Paired mutations in a nanobody against a Muribaculaceae PepSY-like protein

The target is a putative beta-lactamase-inhibitor-like, PepSY-like domain-containing protein from Muribaculaceae, and the sequence used may represent a single domain. The binding site lies mainly on beta strands and adjoining loops, where small nonpolar residues sit among lysines, aspartates and threonines.

Target sequence: MKKFLTLFVIGIVAAMTWSCSDDDDKDRPLDYESLPAVSKAFVETYFPGDKPVKVTREGSNSRTEYDVTLASGFSVEFDAEGEWTDVDGPMNIAITNDGFIPQPIRDYVAANYTDAGINEISRDRRGYEVELTNQIELQFDQNGNFVRVDN

Starting nanobody (VHH, 123 residues): EVQLLESGGGEVQPGGSLRLSCAASGFTFEDAGMSWYRQAPGKQREWVSVILESGDTGYAESVKGRFTISRDNAKNTLYLQMSSLRAEDTAVYYCVRLEFDLDSDDIELTLYWGQGTLVTVKP

The predicted pose of the binder on its target:
């Protein structure tokens, strides 16, 4: 009974699907080549040799416009102008090609957290939020100056 | 349950070669993307290579041209052929299964990790 219902539900969902619904608040699939040129340049510069496995255009309820998931397990989000806003690594994996991270942030982490790397970083107009590979969260201002350890 | 068992690690001279294997079970291997990661002593874990279910491959710049990822779907086995080995290739190498959540509107990626196999390139 469950297998028969699952097959029927999967078939209906695949056939009927979300592609037939015009819902602007849902994420939409996008070809990698359709990303802004600056976004593609970012991926190719900082994740060379990695493979995009999913690219989506974010729904209207999201503060970011584009999301790229890479086969390495990293994901990158971009704003409407194609500038990076979020870089997220798999659990306990550091960002290794970190030239896009402001130098004061890299220096602070290297000096104060010698046994950890930067797993995630996001930015907005107020500054940067950083999560380390040991899951400590740090806040920096828009100039990259340390503000606080978050709880 | 997902099980990933690496083998083929050992000691090797600089310029030498090794072939790592990963026996996979508990999932439909041919439908999964597979990857290798490594962790050198005192370093963070880093991505090495990927092979997608399509057969498409990718490599970190540090190994491109020296390492070759492959898969044998009939044997449920992932391989990493390592050539021109260098001291900086010394690490524990991990087999990784990539899992996408196909039941949601968003694709979420989960990584399943093997126990690792040690490769030592003598200085």
């Amino acid at each position: 009974m469950k297998k028969f219902l699952t097959l029927f539900v999967i078939g209906i969902v695949a056939a009927m699907t979300w592609s037939c619904s015009d819902d602007d608040d849902k994420d939409r699939p996008l070809d990698y080549e359709s990303l802004p040129a600056v976004s593609k340049a970012f991926v190719e510069t900082y994740f060379p040799g990695d493979k995009p496995v999913k690219v989506t255009r974010e729904g209207s309820n999201s503060r970011t416009e584009y999301d790229v998931t890479l086969a390495s397990g990293f994901s990158v989000e971009f704003d409407a102008e194609g500038e990076w806003t979020d870089v997220d690594g798999p659990m306990n994996i550091a960002i290794t090609n970190d030239g896009f991270i402001p130098q004061p942030i890299r220096d602070y982490v290297a000096a104060n957290y010698t046994d950890a790397g930067i797993n995630e970083i996001s930015r907005d107009r107020r500054g940067y939020e950083v999560e380390l590979t040991n899951q400590i969260e740090l806040q920096f201002d828009q100039n990259g100056n340390f503000v606080r350890v978050d709880n | 349950e997902v099980q990933l068992l690496e083998s083929g690690g050992g000691e090797v001279q600089p310029g030498g070669s090794l072939r790592l294997s990963c026996a996979a079970s508990g999932f439909t291997f041919e439908d999964a993307g597979m990857s290798w990661y490594r962790q050198a002593p005192g370093k963070q874990r880093e991505w090495v290579s990927v092979i997608l279910e399509s057969g498409d491959t990718g490599y970190a710049e540090s190994v491109k041209g020296r390492f070759t990822i492959s898969r044998d779907n009939a044997k449920n086995t992932l391989y990493l052929q390592m050539s021109s080995l260098r001291a900086e290739d010394t690490a524990v190498y991990y087999c990784v299964r990539l899992e996408f959540d196909l039941d949601s509107d968003d694709i979420e990626l989960t990584l399943y990790w093997g126990q690792g196999t040690l490769v030592t390139v003598k200085p």

All structures and binding outcomes here are computational estimates, and none has been measured. Numbering runs sequentially along each chain rather than by an antibody scheme, and residues belong to the binder unless marked as the target's.

In the starting model, framework residues Tyr37, Arg45 and Trp113 gather around target Ile93, and Trp47 rests on target Gly49, Asp50 and Ser72. CDR2 makes backbone hydrogen bonds to target Gly49 and Lys51, while nonpolar side chains from CDR2 and CDR3 cover target Val53 and Ala71. Each round places two mutations in the template, the best design so far, and is judged against it.

Round 1. For G58W with F100T, the predicted binding verdict is strongly unfavorable. In the template, Gly58 of CDR2 grazes target Gly49 and Lys51, and Phe100 of CDR3 lies against target Val53. The variant cannot be placed reliably on the target. Tryptophan may crowd the backbone pairing on either side of position 58, and threonine offers less nonpolar surface than phenylalanine. The starting design remains the template.

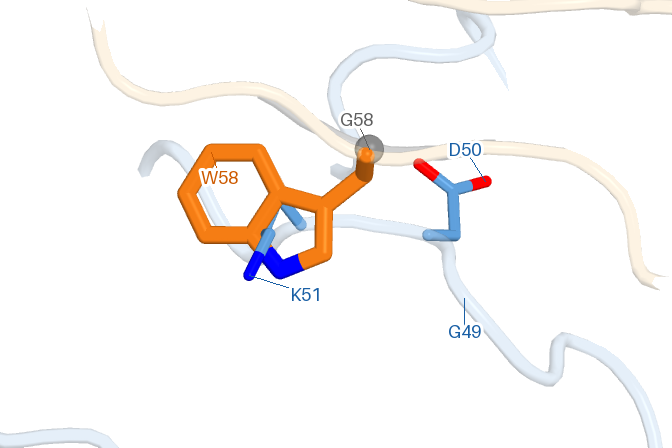
G58W is laid onto the template's pose near target Gly49, Asp50 and Lys51, with the old side chain gray, the new one orange and target residues blue. These views use one predicted model apiece and draw its polar contacts as dashes; the text counts only contacts that most of the models share.

Round 2. The G58Q and D105E variant is dropped, as it is predicted to bind far worse. Asp105 of CDR3 only brushes target Lys26 beforehand, and no dependable complex emerges afterward. Since glutamate preserves the charge at a marginal contact, replacing Gly58 is the likelier cause.

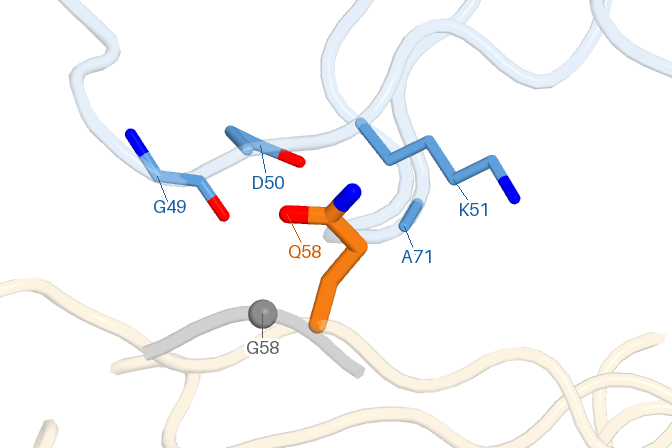
G58Q is shown with target Gly49, Asp50, Lys51 and Ala71.

Round 3. Applied together, D56W and G58Q are predicted to be highly detrimental to binding. Tryptophan removes the carboxylate with which Asp56 of CDR2 forms a salt bridge to target Lys51, and the binding orientation again becomes uncertain. The feature shared with the earlier rounds is the loss of Gly58, which suggests little room for a side chain there.

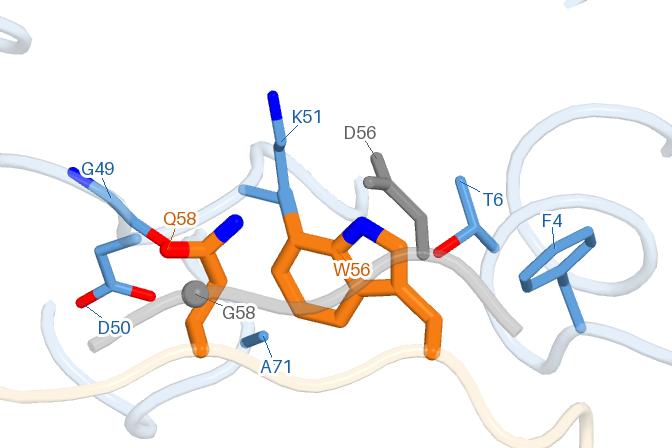
D56W and G58Q appear with target residues including Gly49, Asp50 and Lys51.

Round 4. Carrying I107Q and E108D in CDR3, the nanobody is expected to be a stronger binder than the template. Ile107 rests against target Lys54, whereas Gln107 has no steady partner in this model. Its neighbor changes in the opposite way: Glu108 makes no lasting contact, but Asp108 lies against target Lys54, forms a salt bridge with it and hydrogen-bonds to target Thr69. Asp108 also approaches the like charge of target Asp67, while a similar pairing between Asp106 and target Asp27 disappears. The shorter acid may place its charge better, though neither mutation is tested alone. This variant becomes the template.

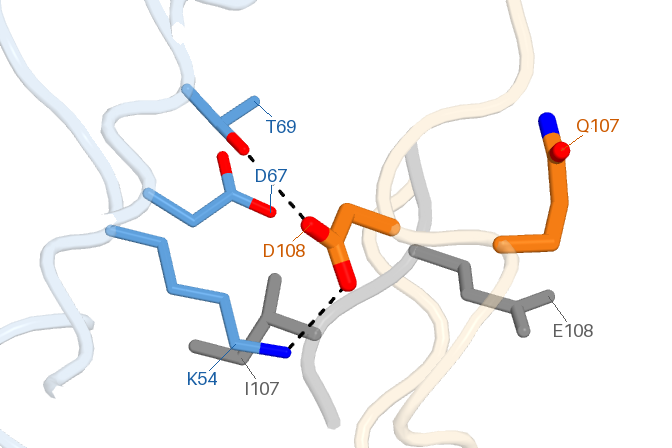
I107Q and E108D are shown with target Lys54, Asp67 and Thr69, the old binder laid onto the new pose.

Round 5. The L52I and G58R form is predicted to grip the target far less tightly. Leu52 of CDR2 sits on target Val53 in the template, but the variant gives no trustworthy arrangement from which to read contacts. Arginine might seem suited to nearby target Asp50, yet its bulk probably matters more than its charge.

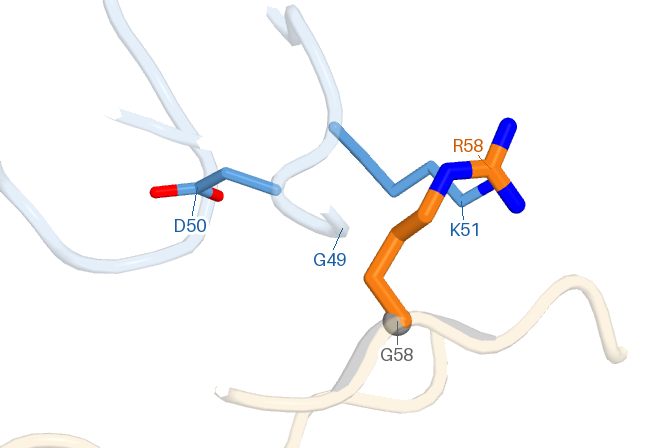
G58R is laid onto the template's pose beside target Gly49, Asp50 and Lys51.

Round 6. For T57D with G58K, the computed verdict is strongly unfavorable. Thr57 of CDR2 bonds to target Lys51 through its backbone, which aspartate could in principle also do, but the variant finds no reliable placement. Every pair that replaces Gly58 has now had this result, suggesting that the close approach of CDR2 depends on glycine's small size or backbone freedom.

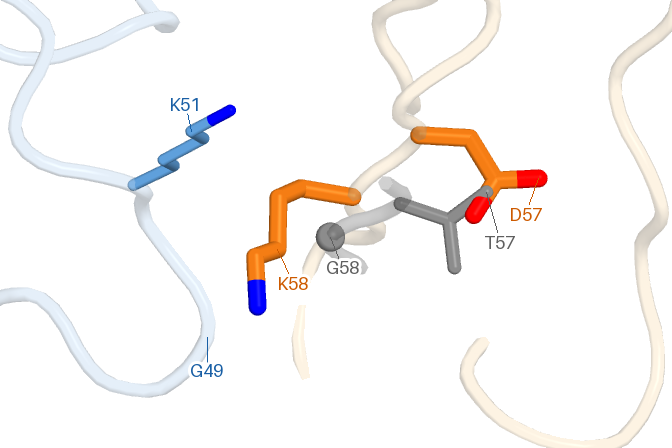
G58K and T57D appear beside target Gly49 and Lys51.

Round 7. The D108Q and L111Y variant is set aside, with much worse predicted binding. Gln108 only skims target Lys54, giving up the salt bridge and the hydrogen bond to target Thr69. Farther along CDR3, the contact between Leu111 and target Pro90 gives way to Tyr111 lying on target Gly73 and bonding to its backbone. That new bond apparently does not repay the losses.

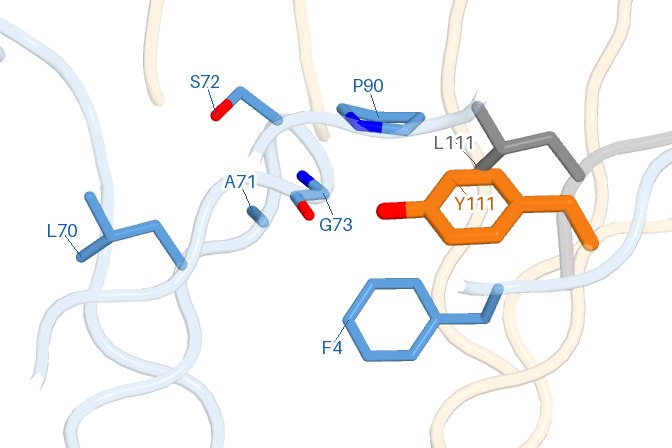
L111Y is shown with target residues including Ser72, Gly73 and Pro90.

Round 8. Applied to CDR3, L102E and L109P are predicted to be roughly neutral for binding. Position 102 has no steady contact as either residue. Leu109 rests on target Gly73, which proline scarcely reaches, and the binder shifts position. The leucine contact therefore seems dispensable, but with no gain the template stays.

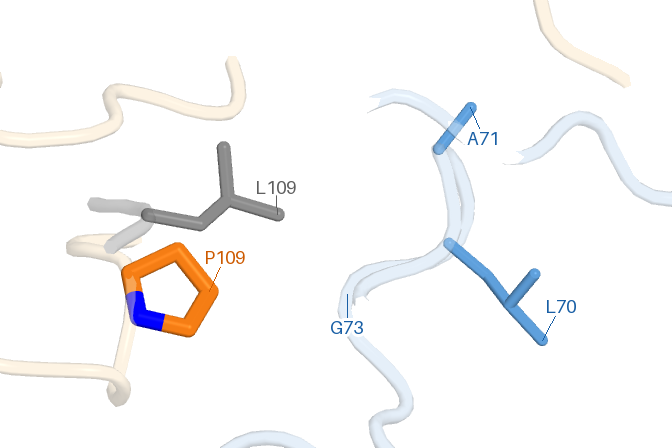
L109P appears near target Leu70, Ala71 and Gly73.

Round 9. Carrying L52I and D105E, the nanobody is expected to bind more weakly than the template. The firm contact of Leu52 with target Val53 becomes a glancing one with target Val53 and Ala71. Glu105 loses the faint contact that Asp105 has with target Asp27, and the binder moves. Isoleucine branches closer to the backbone than leucine and may fit this patch less well despite similar hydrophobicity.

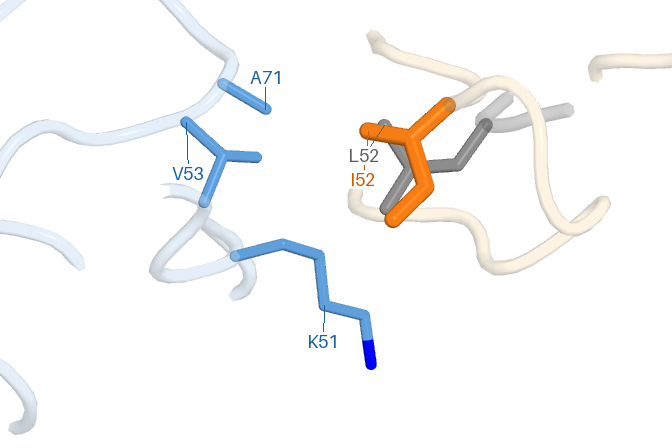
L52I is shown with target Lys51, Val53 and Ala71.

Round 10. The L52W and L109H form is modelled as holding the target far less tightly. The two leucines lie on target Val53 and Gly73, respectively, and their replacement leaves no credible bound arrangement. Either rigid ring could crowd the interface, and their effects cannot be separated.

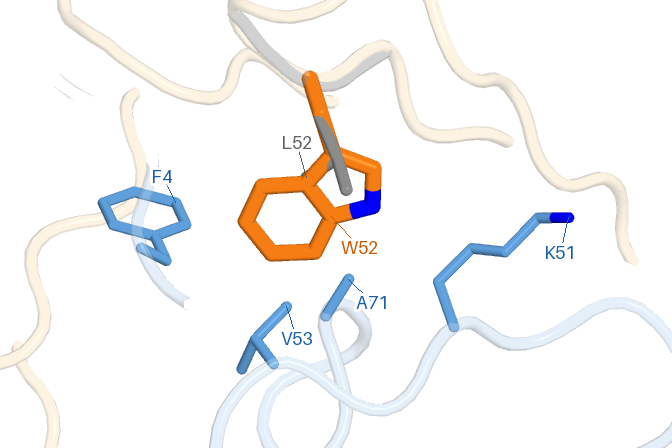
L52W is laid onto the template's pose with target Phe4, Lys51, Val53 and Ala71.

Round 11. For D31Q with D56Q, the predicted verdict is unfavorable. Neither position 31 in CDR1 nor position 56 holds a steady contact before or after, since the Asp56 salt bridge does not persist in this template's model. Two negative charges are removed, but the contacts do not explain the decline.

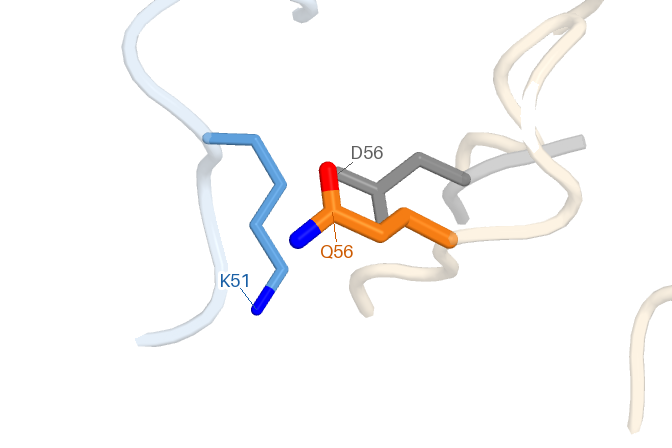
D56Q appears beside target Lys51.

Round 12. The T57V and Y59K variant shows essentially no predicted gain or loss. Lys59 keeps the backbone-to-backbone hydrogen bond that Tyr59 makes with target Gly49, as is plausible for a bond that uses no side chain. Val57 loses the backbone bond to target Lys51. Meanwhile, Gln107 settles against target Asp67 and gains hydrogen bonds to target Thr56 and Thr69, perhaps in compensation. The round 4 design remains the template.

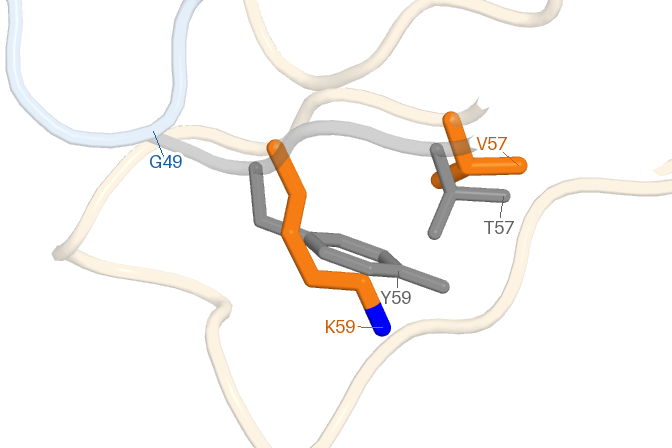
Y59K and T57V are shown with target Gly49.

Round 13. Applied to CDR3, L98V and L109A are predicted to be highly beneficial for binding. Leu98 only grazes target Ala71, whereas Val98 sits against target Ser72. Ala109 retains just a trace of the leucine's contact with target Gly73, and Phe100 gains contact with target Ala71. Smaller side chains may let the loop seat more closely, although the benefit can be assigned only to the pair. Both mutations enter the template.

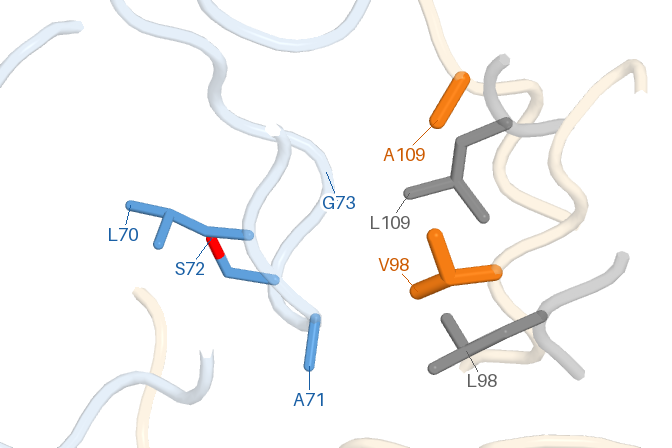
L98V and L109A appear with target Leu70, Ala71, Ser72 and Gly73.

Round 14. Carrying F100N and L111E, the nanobody is expected to be a much weaker binder than the template. Phe100 covers target Val53, Thr69 and Ala71, while Asn100 merely brushes target Val53 and Lys54. Glu111 loses the leucine's hold on target Pro90. The binder shifts, bringing Gln44 onto target Ala116 and Gly117 and parting Val98 from target Ser72 and Asp105 from target Asp27. Polar side chains probably suit these largely nonpolar patches poorly, because burying them costs hydrogen bonds to water.

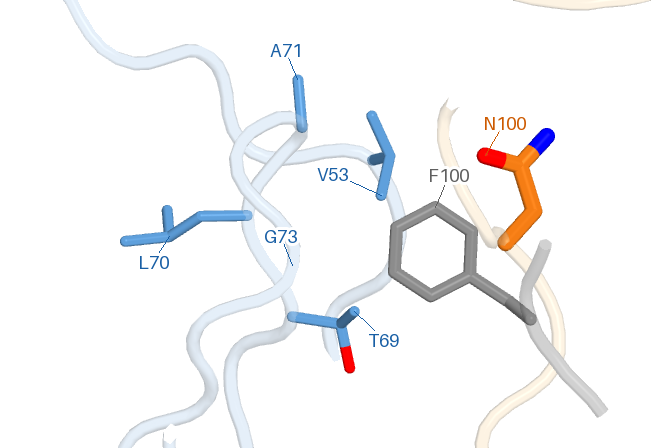
F100N is shown with target residues including Val53, Thr69 and Ala71.

Round 15. The G33I and F100V form is predicted to grip the target more tightly. Gly33 of CDR1 has no steady contact, but Ile33 reaches target Val53 and Ala71, which Phe100 previously covered. Val100 lies against target Lys54 and Thr69, and Val98 moves from target Ser72 to target Ala71. Target Lys54 also gains contact with Leu102 and a hydrogen bond with the Asp101 backbone. The mutations appear complementary, with isoleucine covering the nonpolar patch as the phenyl ring leaves it. This variant becomes the template.

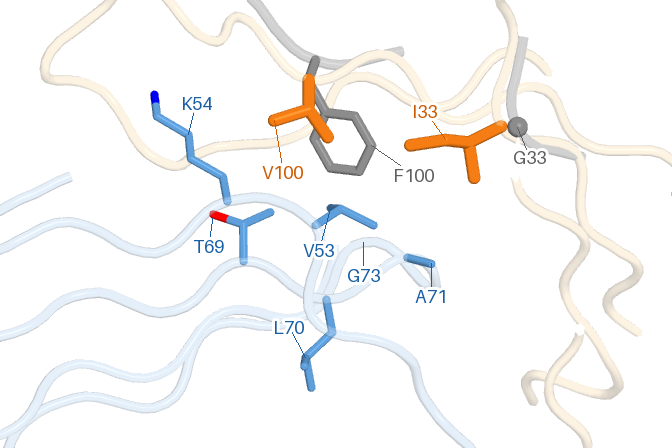
F100V and G33I appear with target residues including Val53, Lys54, Thr69 and Ala71.

Round 16. For D105S with Q107D, the computed verdict is neutral. Ser105 relieves a like-charge pairing with target Asp27 but gives up most of that contact. Asp107 trades the glutamine's side-chain hydrogen bonds to target Thr56 and Thr69 for a salt bridge with target Lys54, keeping the backbone bond to target Thr69. It also sits near target Asp27, Glu58, Asp67 and Glu77, and Val98 loses contact with target Ala71. Gains and losses plausibly cancel, and the template is retained.

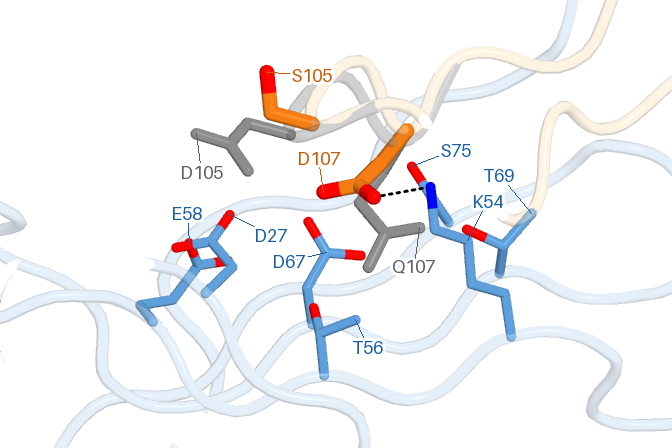
Q107D and D105S are shown with target residues including Asp27, Lys54, Thr56, Asp67 and Thr69.

Round 17. The D56S and D106E variant is predicted to bind about as well as the template and is not adopted. The salt bridge from Asp56 to target Lys51, present in this template, fades to a slight contact with serine. Glu106 preserves the backbone hydrogen bond of Asp106 to target Lys54. The salt bridge thus seems to contribute little here.

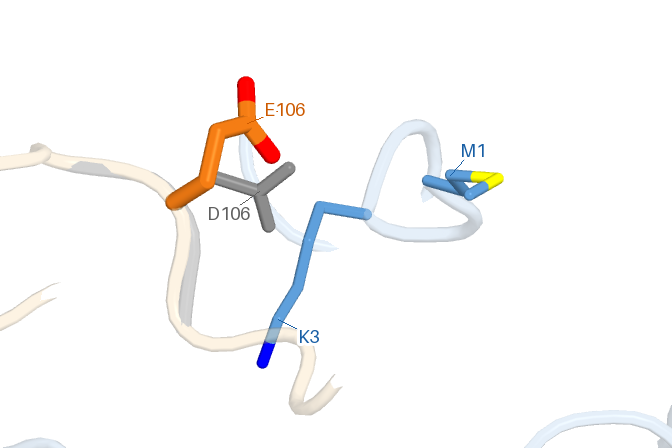
D106E is shown with target Met1 and Lys3.

Round 18. Applied together, L102V and Q107D are predicted to be neutral for binding. Leu102 rests on target Lys54, while the shorter valine only skims target Val53 and Lys54. Asp107 again exchanges side-chain hydrogen bonds for a salt bridge to target Lys54, close to target Asp27, Glu58 and Asp67. These acidic surroundings may offset the attraction, and the template is unchanged.

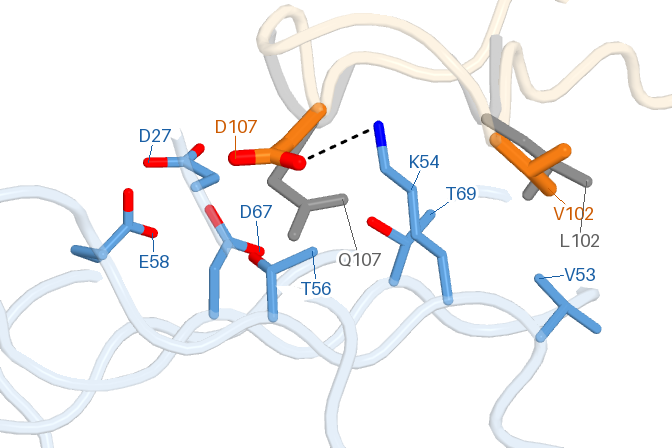
Q107D and L102V appear with target residues including Asp27, Val53, Lys54, Glu58 and Asp67.

The best design overall is the round 15 variant, which carries G33I, L98V, F100V, I107Q, E108D and L109A. Its interface is modelled with confidence, and it is predicted to bind far better than the starting nanobody.

Final sequence: EVQLLESGGGEVQPGGSLRLSCAASGFTFEDAIMSWYRQAPGKQREWVSVILESGDTGYAESVKGRFTISRDNAKNTLYLQMSSLRAEDTAVYYCVRVEVDLDSDDQDATLYWGQGTLVTVKP

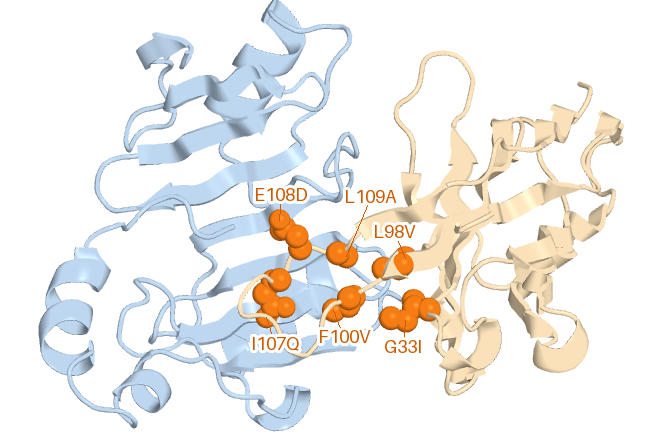
The whole final complex shows the target in pale blue and the binder in pale orange, with side chains that differ from the start as orange spheres.

The predictions favor a nonpolar center of moderate bulk, although paired mutations make each positional preference an inference. Ile33, Val50, Leu52 and Val98 cover the patch around target Val53 and Ala71, with Val100 alongside, a small Ala109 over target Gly73 and Leu111 on target Pro90. Framework residues Tyr37, Arg45, Trp47 and Trp113 keep their starting contacts, but alternatives there are untested.

Around this center, the models favor backbone hydrogen bonds from CDR2 to target Gly49 and Lys51, with glycine at position 58, and from CDR3 to target Lys54. Position 107 accepts a hydrogen-bonding glutamine or a salt-bridging aspartate. Individual salt bridges look less dependable: that of Asp56 can be lost at little predicted cost, and Asp108 ends up near target Asp88 without its earlier bridge. The predictions argue against large side chains at position 58, replacing Leu52 with isoleucine or tryptophan, and more polar residues at positions 100 and 111.